Engineer: The target is a GCN5-related N-acetyltransferase from Eubacteriales: MVELRPVDKNNIDDVLTLEVHEYQKSYVSTVAESLAQAYAYNDNAYPFAVYSGDEIVGFIMMGYYEVKQYYTLWKFLIDKDHQRRGYGRQALALGIKFLKDRFDVDSVYTGVVPGNAVANRLYRSVGFVPTGLIELGMEEMRLVLSQEGQ

The starting binder is: DYWEQVERAAATGDKDKLLEAYREAAAEAIMAGNQRAGLEIMKEAKNNPVFSKEERDVLQQEYVKLKMYADNN

This is the structural model for those sequences.
């Protein structure tokens, strides 16, 4: 049902309207910051708008983390008015497929902070498991990809 | 209060102790749910001229990762 569209001149205004929760105090949205980083790290960042039909419902950025030389789910946001409709799981599956198709990776990584139960449940439901590494209070998680499972 | 251990380490003049103090203070803030404080601590660390360019590049990557992961939903 959802699709990923690269962020470009045709959708940037819609992408920038995605709402963040009010606990983020910035005159620049979290999505705007992610796009600035994608520009700065353009070889290593892959930002996408998430659409359900013609309606933008989220943002997902896949990446390559040079320090550890692995591919990651870097940034992920479903608009607050579109949550709990399965869009997050669908977008994540498509982002993982992008990494598999483009880079033929065997694993995808991400990190989660303690207390973010929503993200933790989503990542586990897709098959991410903790690696046992904790850095700066963030728990590293890994998804092992299978050639048999699509 | 997170900054107290950083200030004590800075007073020693030992940059390795200072680096450890930054990372411990940021981790304490993150574990307590104070993501903004953790980010502010790492932002100071990555810009501190006492560290080499190589050390600041690593700190920059750590800061970016923390900032991106801290508010995913």
């Amino acid at each position: 049902m959802v699709e990923l569209r690269p962020v470009d001149k045709n959708n940037i205004d819609d992408v920038l309207t995605l709402e963040v929760h009010e606990y983020q105090k910035s005159y620049v949205s979290t999505v705007a910051e992610s796009l600035a980083q994608a520009y700065a790290y353009n070889d290593n960042a892959y930002p996408f708008a998430v659409y359900s039909g013609d309606e933008i419902v989220g943002f997902i950025m896949m990446g390559y983390y040079e320090v550890k030389q692995y591919y990651t789910l870097w940034k992920f946001l479903i608009d607050k008015d579109h949550q709990r409709r399965g869009y997050g799981r669908q977008a994540l599956a498509l982002g993982i497929k992008f990494l598999k198709d483009r880079f033929d990776v065997d694993s995808v990584y991400t990190g989660v902070v303690p207390g973010n139960a929503v993200a933790n449940r989503l990542y586990r439901s897709v098959g991410f498991v903790p690696t046992g590494l904790i850095e700066l209070g963030m728990e590293e998680m890994r998804l092992v990809l299978s050639q048999e499972g699509q | 209060d997170y900054w107290e251990q950083v200030e004590r380490a800075a007073a020693t003049g030992d940059k390795d102790k200072l680096l450890e103090a930054y990372r411990e203070a940021a981790a304490e803030a993150i574990m307590a749910g104070n993501q903004r404080a953790g980010l502010e601590i790492m932002k100071e660390a990555k810009n501190n001229p006492v560290f080499s360019k190589e050390e600041r590049d690593v700190l920059q990557q750590e800061y970016v990762k923390l900032k991106m992961y801290a508010d995913n939903n």

How does it sit?

Analyst: Binder helix 2 rests on the target's L136–G137 loop. Helix 4 runs past target V67, Y65 and W74, and the tail meets target K75 through I78. Every structure and effect here is a model's prediction, unverified by measurement.

Engineer: Consider I30->V/Y69->R. Binder I30 grazes target V113, L136 and G137, while Y69 packs against target T110, G111 and M138. Does predicted binding rise, fall or hold?

Analyst: It falls, and no reliable pose emerges. Replacing a packed ring with a flexible, charged chain may be costly here.

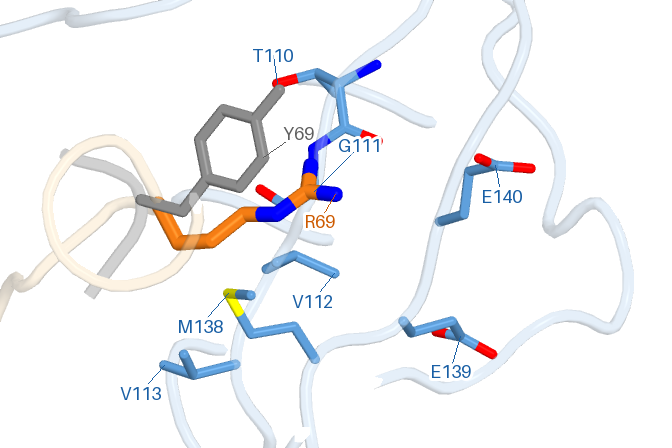
Y69->R overlaid on the earlier pose near target T110, G111 and M138, with the old side chain gray, the new orange and the target blue. Throughout, dashed lines are the polar contacts of just the one model drawn; only those that persist from model to model count as bonds in the text.

Engineer: Is R36->E/Y69->R expected to increase affinity? Binder R36, in helix 3, only brushes target K25.

Analyst: No, a large decrease is expected, with placement uncertain. Glutamate could complement that lysine, but any benefit is hidden.

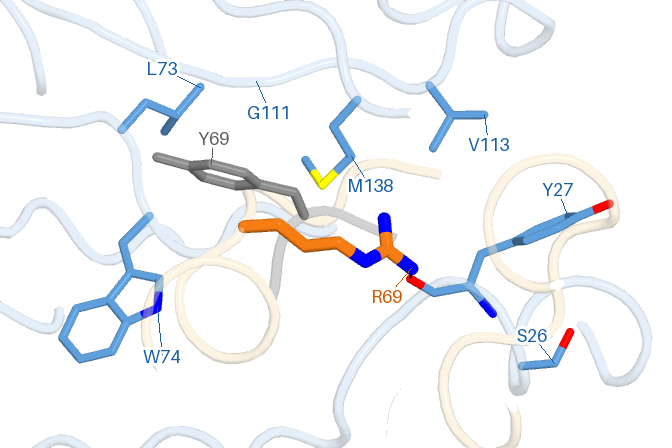
Y69->R with target W74, G111 and M138.

Engineer: Does A27->G/Y69->R disrupt association? Binder A27 rests on target L136.

Analyst: Yes, severely in the prediction, which settles on no pose. Glycine removes a packing methyl group and may loosen helix 2.

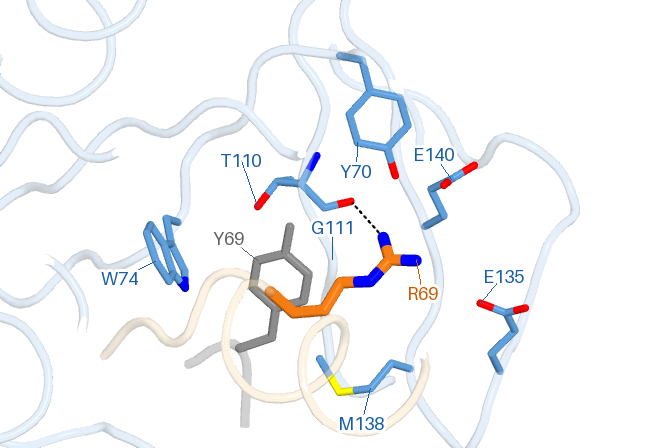
Y69->R with target T110, G111 and M138.

Engineer: I30->R/N73->D: keep or toss? Besides I30's light contacts, this involves binder N73, which hydrogen-bonds to the backbone of target F76 and I78 and packs on L77.

Analyst: Toss; predicted binding is far worse, without a dependable pose. Aspartate lacks asparagine's side-chain hydrogen-bond donor, and arginine may crowd position 30.

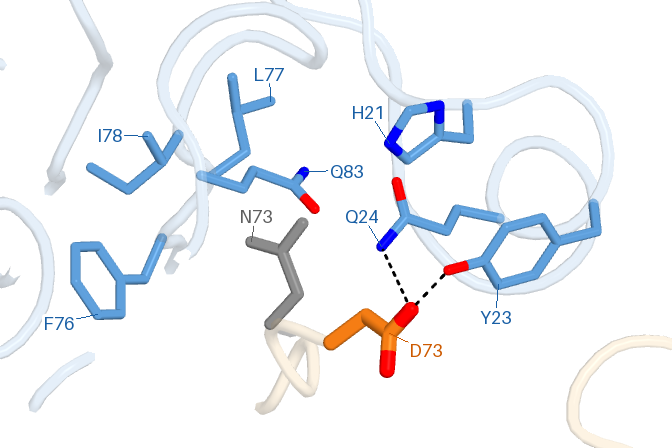
N73->D with target F76, L77 and I78.

Engineer: Would V64->I/L66->G bind any differently? These helix 4 residues skim target Y41 and M138, respectively.

Analyst: Yes, more weakly by prediction, and its position is unclear. Glycine may destabilize the main binding helix.

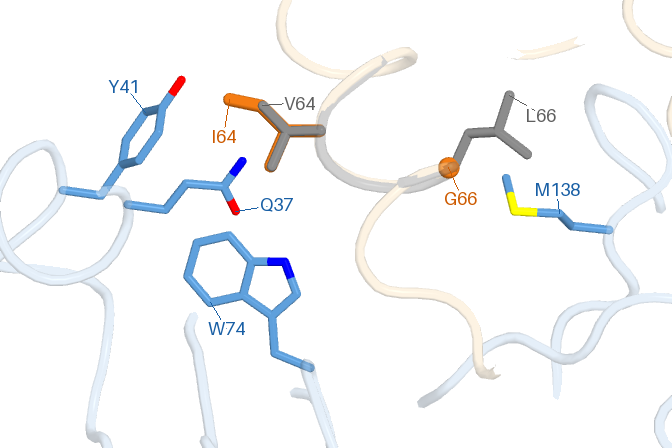
V64->I/L66->G overlaid on the earlier pose near target Y41 and M138.

Engineer: Consider A27->Y/Y69->N, at the residues touching target L136 and the T110 patch. What happens to binding?

Analyst: The model lowers it sharply and cannot place the binder reliably. Asparagine may be too short for that patch, or tyrosine too bulky at 27.

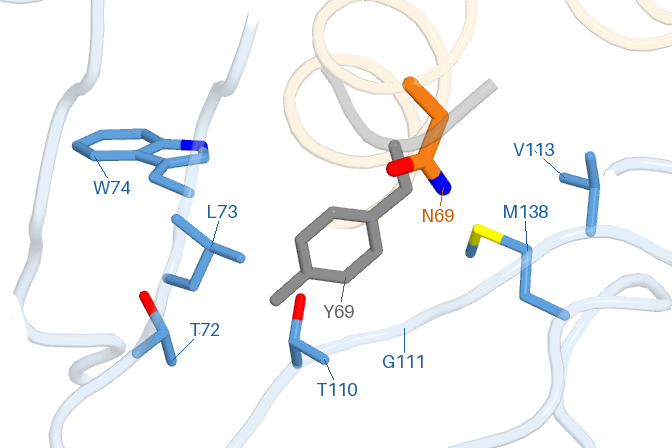
Y69->N overlaid on the earlier pose near target T110, G111 and M138.

Engineer: Is R36->E/V64->Q/M68->W expected to increase affinity? Binder R36 and V64 make only glancing contacts, while M68 lies against target W74.

Analyst: No, a steep drop is expected, with no clear pose. Rigid tryptophan may not fit where methionine bends, though the three changes are inseparable.

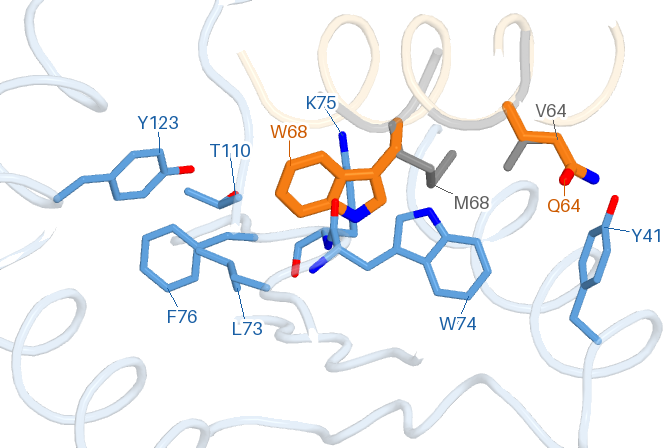
M68->W/V64->Q overlaid on the earlier pose near target Y41 and W74.

Engineer: Does E44->D/Y69->R/A70->L disrupt association? Of these, only Y69 steadily touches the target.

Analyst: Yes, predicted association suffers badly, and the pose is unresolved. Besides the lost ring, aspartate may weaken helix 3.

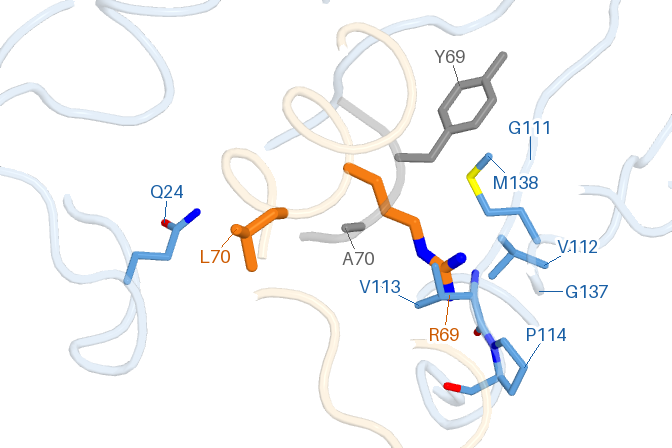
Y69->R/A70->L overlaid on the earlier pose near target V113 and M138.

Engineer: I30->V/K65->V: keep or toss? Binder I30 grazes the V113 region; K65 packs on target Y65 and forms a salt bridge with target E135.

Analyst: Keep; predicted binding improves, making this the best design so far. Binder V30 packs on target V113 and G137, and V65 on target Y65 and M138. Binder Q35, E62 and V64 gain contacts too. Compact nonpolar side chains may allow a closer fit that outweighs the lost salt bridge.

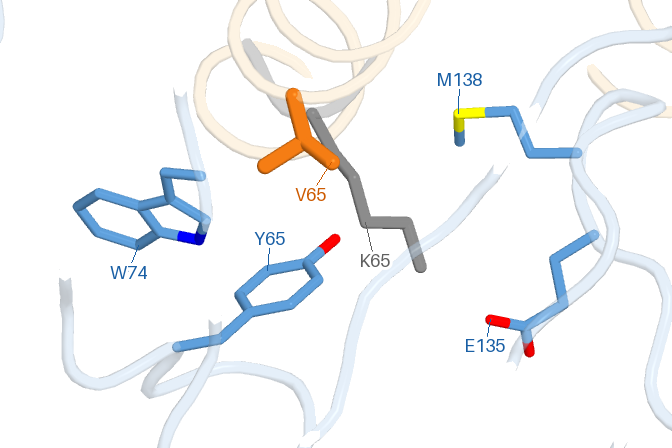
K65->V with target Y65, E135 and M138.

Engineer: Would L66->Y/Y69->H bind differently from that design? Both binder residues now pack on target M138, and Y69 also on W74, T110 and G111.

Analyst: Yes, far more weakly in the model, with no trustworthy pose. Tyrosine may crowd position 66, while histidine offers less packing surface.

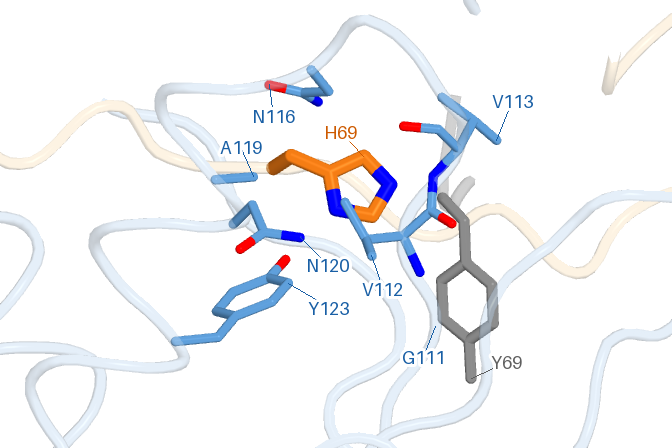
Y69->H overlaid on the earlier pose near target G111, V113 and N116.

Engineer: Consider N72->Y/N73->Q. Binder N72 hydrogen-bonds to target W74, F76, N116 and Y123, and N73 to target F76 and I78. Does binding rise, fall or hold?

Analyst: Predicted binding falls heavily, leaving the pose uncertain. That network probably depends on short amide side chains.

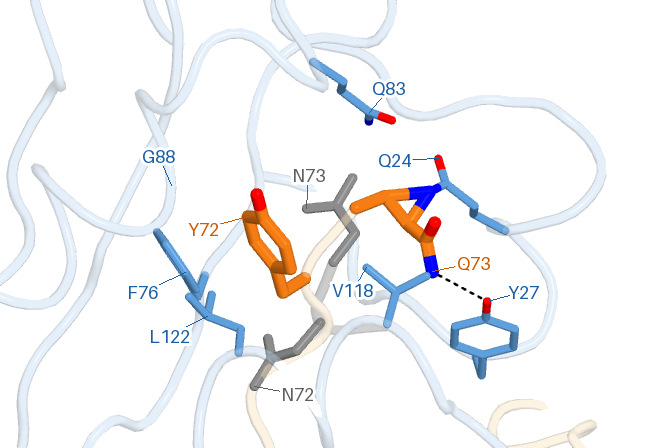
N72->Y/N73->Q with target Q24, F76 and L122.

Engineer: Is V30->I/D71->E/N72->Y expected to increase affinity? Binder V30 packs on target V113 and G137, D71 brushes target K75 and F76, and N72 holds that network.

Analyst: No, a decrease is expected. The binder shifts: E71 bonds to target S29 and K75, Y72 packs on target F76, V118, A119 and L122, and I30 meets target M138. But helix 4 loses contacts with target V67, L136 and Q37, so the larger residues may displace it.

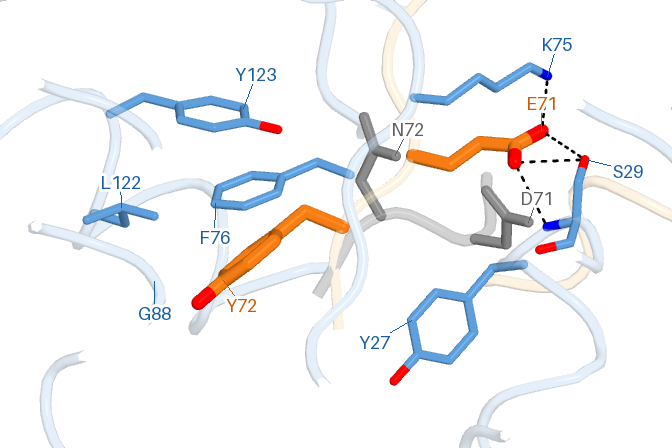
N72->Y/D71->E with target S29, K75, F76 and L122.

Engineer: Does L66->Y/Y69->F, at the pair flanking target M138, disrupt association?

Analyst: Yes, greatly, and the prediction yields no firm pose. Phenylalanine keeps the ring, which casts suspicion on the recurring L66->Y without isolating it.

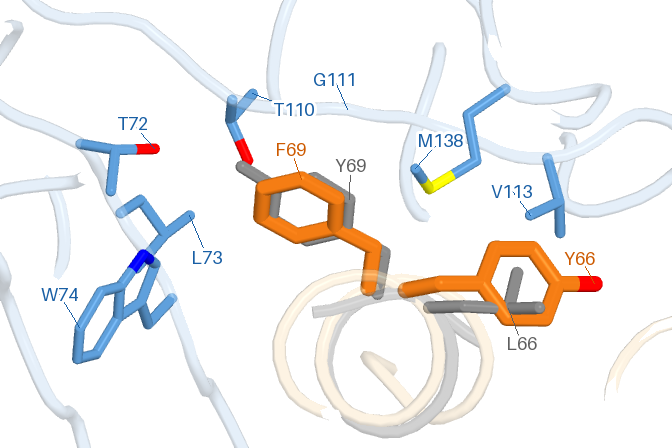
Y69->F/L66->Y with target W74, T110 and M138.

Engineer: Q5->A/Y69->R/A70->L: keep or toss? Binder Q5 has no steady contact, Y69 covers the T110 patch, and A70 skims target V113.

Analyst: Keep; predicted binding improves, and this becomes the best design so far. Binder R69 still packs on target T110, G111 and M138 and adds a hydrogen bond to T72. L70 packs on target V113, while A5 stays off the interface. Y69->R/A70->L fares badly alongside E44->D on the starting design, so context matters: V30 and V65 may position arginine usefully.

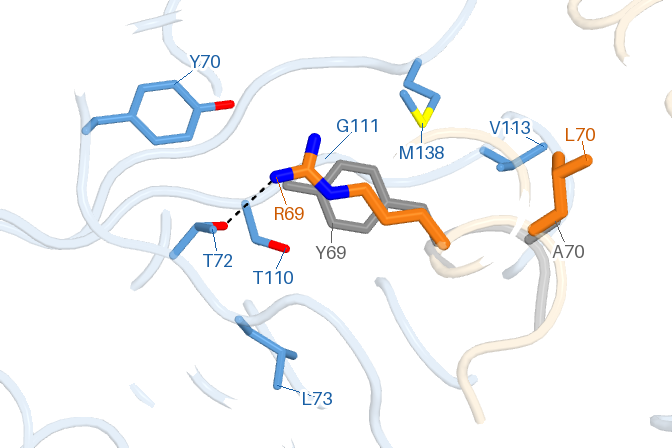
Y69->R/A70->L with target T72, T110, V113 and M138.

Engineer: Would R36->E/L39->V bind any differently? Binder R36 now brushes target Y27, and L39 packs against it.

Analyst: Yes, more strongly by prediction, so both changes carry forward. Binder E36 and V39 pack on target Y27, as does K67, which also gains a backbone hydrogen bond with target S29. Binder Q61 trades target Y65 for Y41. Shorter side chains may let helix 3 settle around the ring.

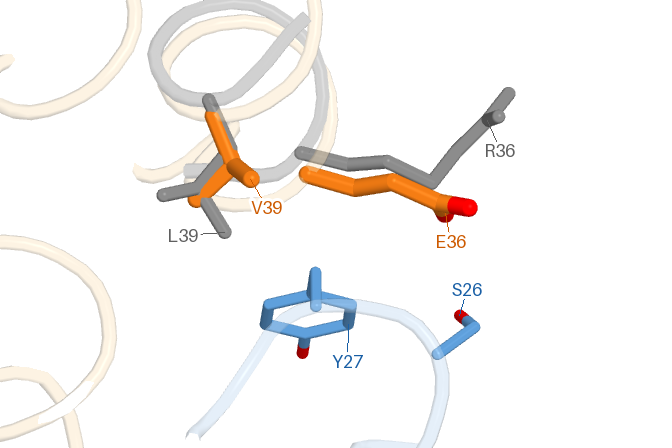
R36->E/L39->V with target S26 and Y27.

Engineer: Consider E36->K/M68->F. Binder E36 lies on target Y27, and M68 among target S34, Q37, M61 and W74. Which way does binding go?

Analyst: Down, in the model. Binder F68 retains those neighbors and adds target K75, but K36 loses steady contact, and binder V39 and K67 leave target Y27. That loss may explain the decline, and either change could cause it.

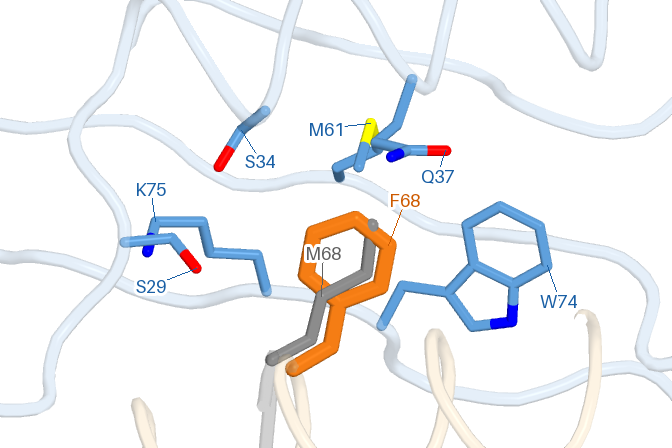
M68->F with target S34, Q37, M61 and W74.

Engineer: Is A27->Q/E36->P/V64->L expected to increase affinity? The old residues touch target L136, Y27 and Q37, respectively.

Analyst: No, essentially no change is expected, so none carries forward. Binder Q27 adds target I134 and a hydrogen bond to G137, and L64 adds target Y41, while M68 loses target S34. Binder P36 still packs on target Y27, suggesting that negative charge is dispensable there.

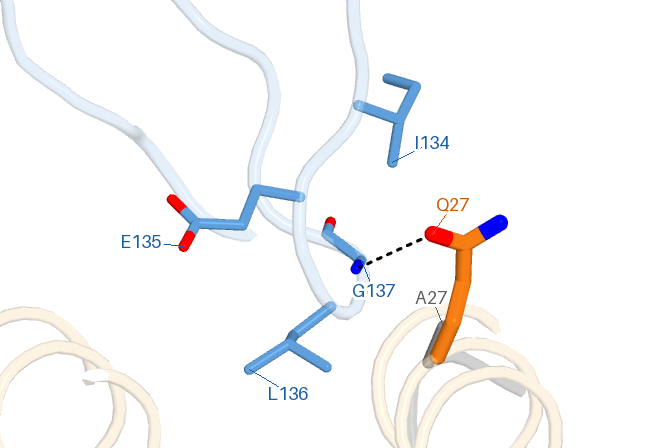
A27->Q with target I134, L136 and G137.

Engineer: Does Q61->L/E62->T disrupt association? Binder Q61 packs on target Y41 and V67; E62 grazes target Y65, V67 and L136.

Analyst: Yes, a large loss is predicted, with no convincing pose. Leucine may suit this edge less than a polar amide, and threonine is a poorer helix former.

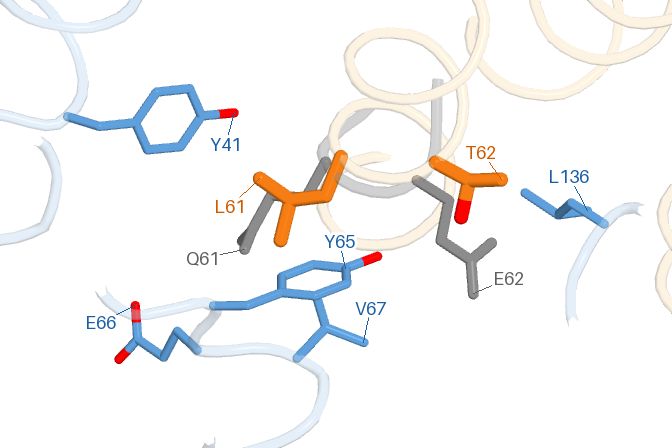
Q61->L/E62->T overlaid on the earlier pose near target Y41, Y65 and V67.

Engineer: R23->Q/V39->T/L70->N: keep or toss? Binder R23 packs on target L136, V39 on target Y27, and L70 now on target Y27 and V28.

Analyst: Toss; predicted binding worsens greatly. Binder Q23 keeps its contact, but T39 loses its own and N70 merely brushes target V113 and N116. Binder Q35 and E36 also leave target Y27. Polar replacements probably undo the hydrophobic cluster there.

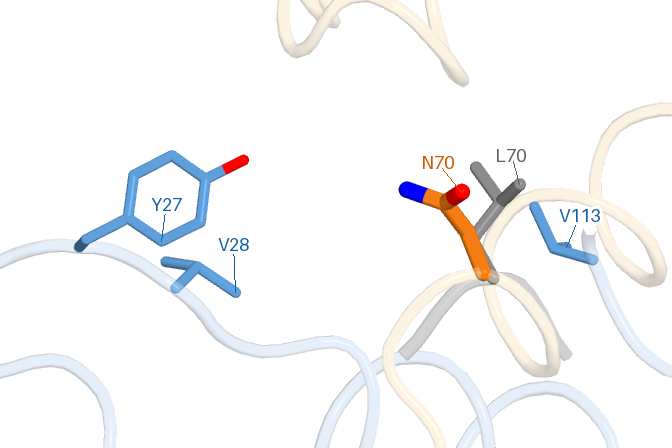
L70->N with target Y27, V28 and V113.

Engineer: Which design is best overall?

Analyst: The one carrying Q5->A/I30->V/R36->E/L39->V/K65->V/Y69->R/A70->L, with a confidently modelled interface and far better predicted binding than the start: DYWEAVERAAATGDKDKLLEAYREAAAEAVMAGNQEAGVEIMKEAKNNPVFSKEERDVLQQEYVVLKMRLDNN

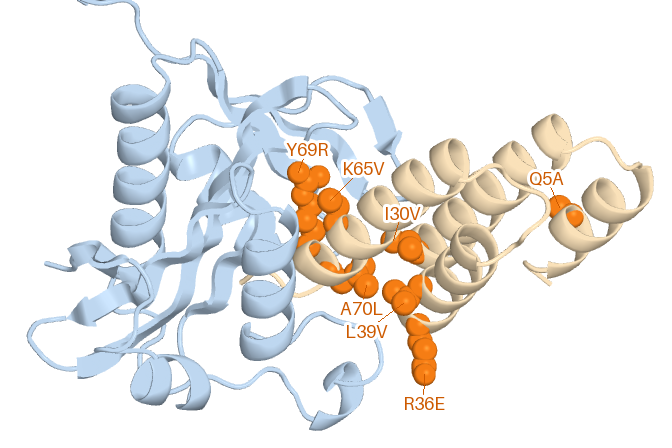
The final complex, target pale blue and binder pale orange, with changed side chains as orange spheres.

Engineer: What does this target want from a binder?

Analyst: The predictions favor compact nonpolar residues at binder 30 and 65, beside target G137 and Y65, and a cluster around target Y27 that includes hydrophobic V39 and L70. Along helix 4, they favor glutamine at 61, leucine at 66, flexible methionine at 68 against target W74, and, in this setting, arginine at 69 reaching target T72. In the tail, they favor D71 pairing with target K75, and asparagines at 72 and 73 bonding to the backbone around target F76.

They disfavor helical glycines, aromatics at 66, 68 or 72, and polar residues at 39 and 70. Since the changes come in groups, each preference is an inference.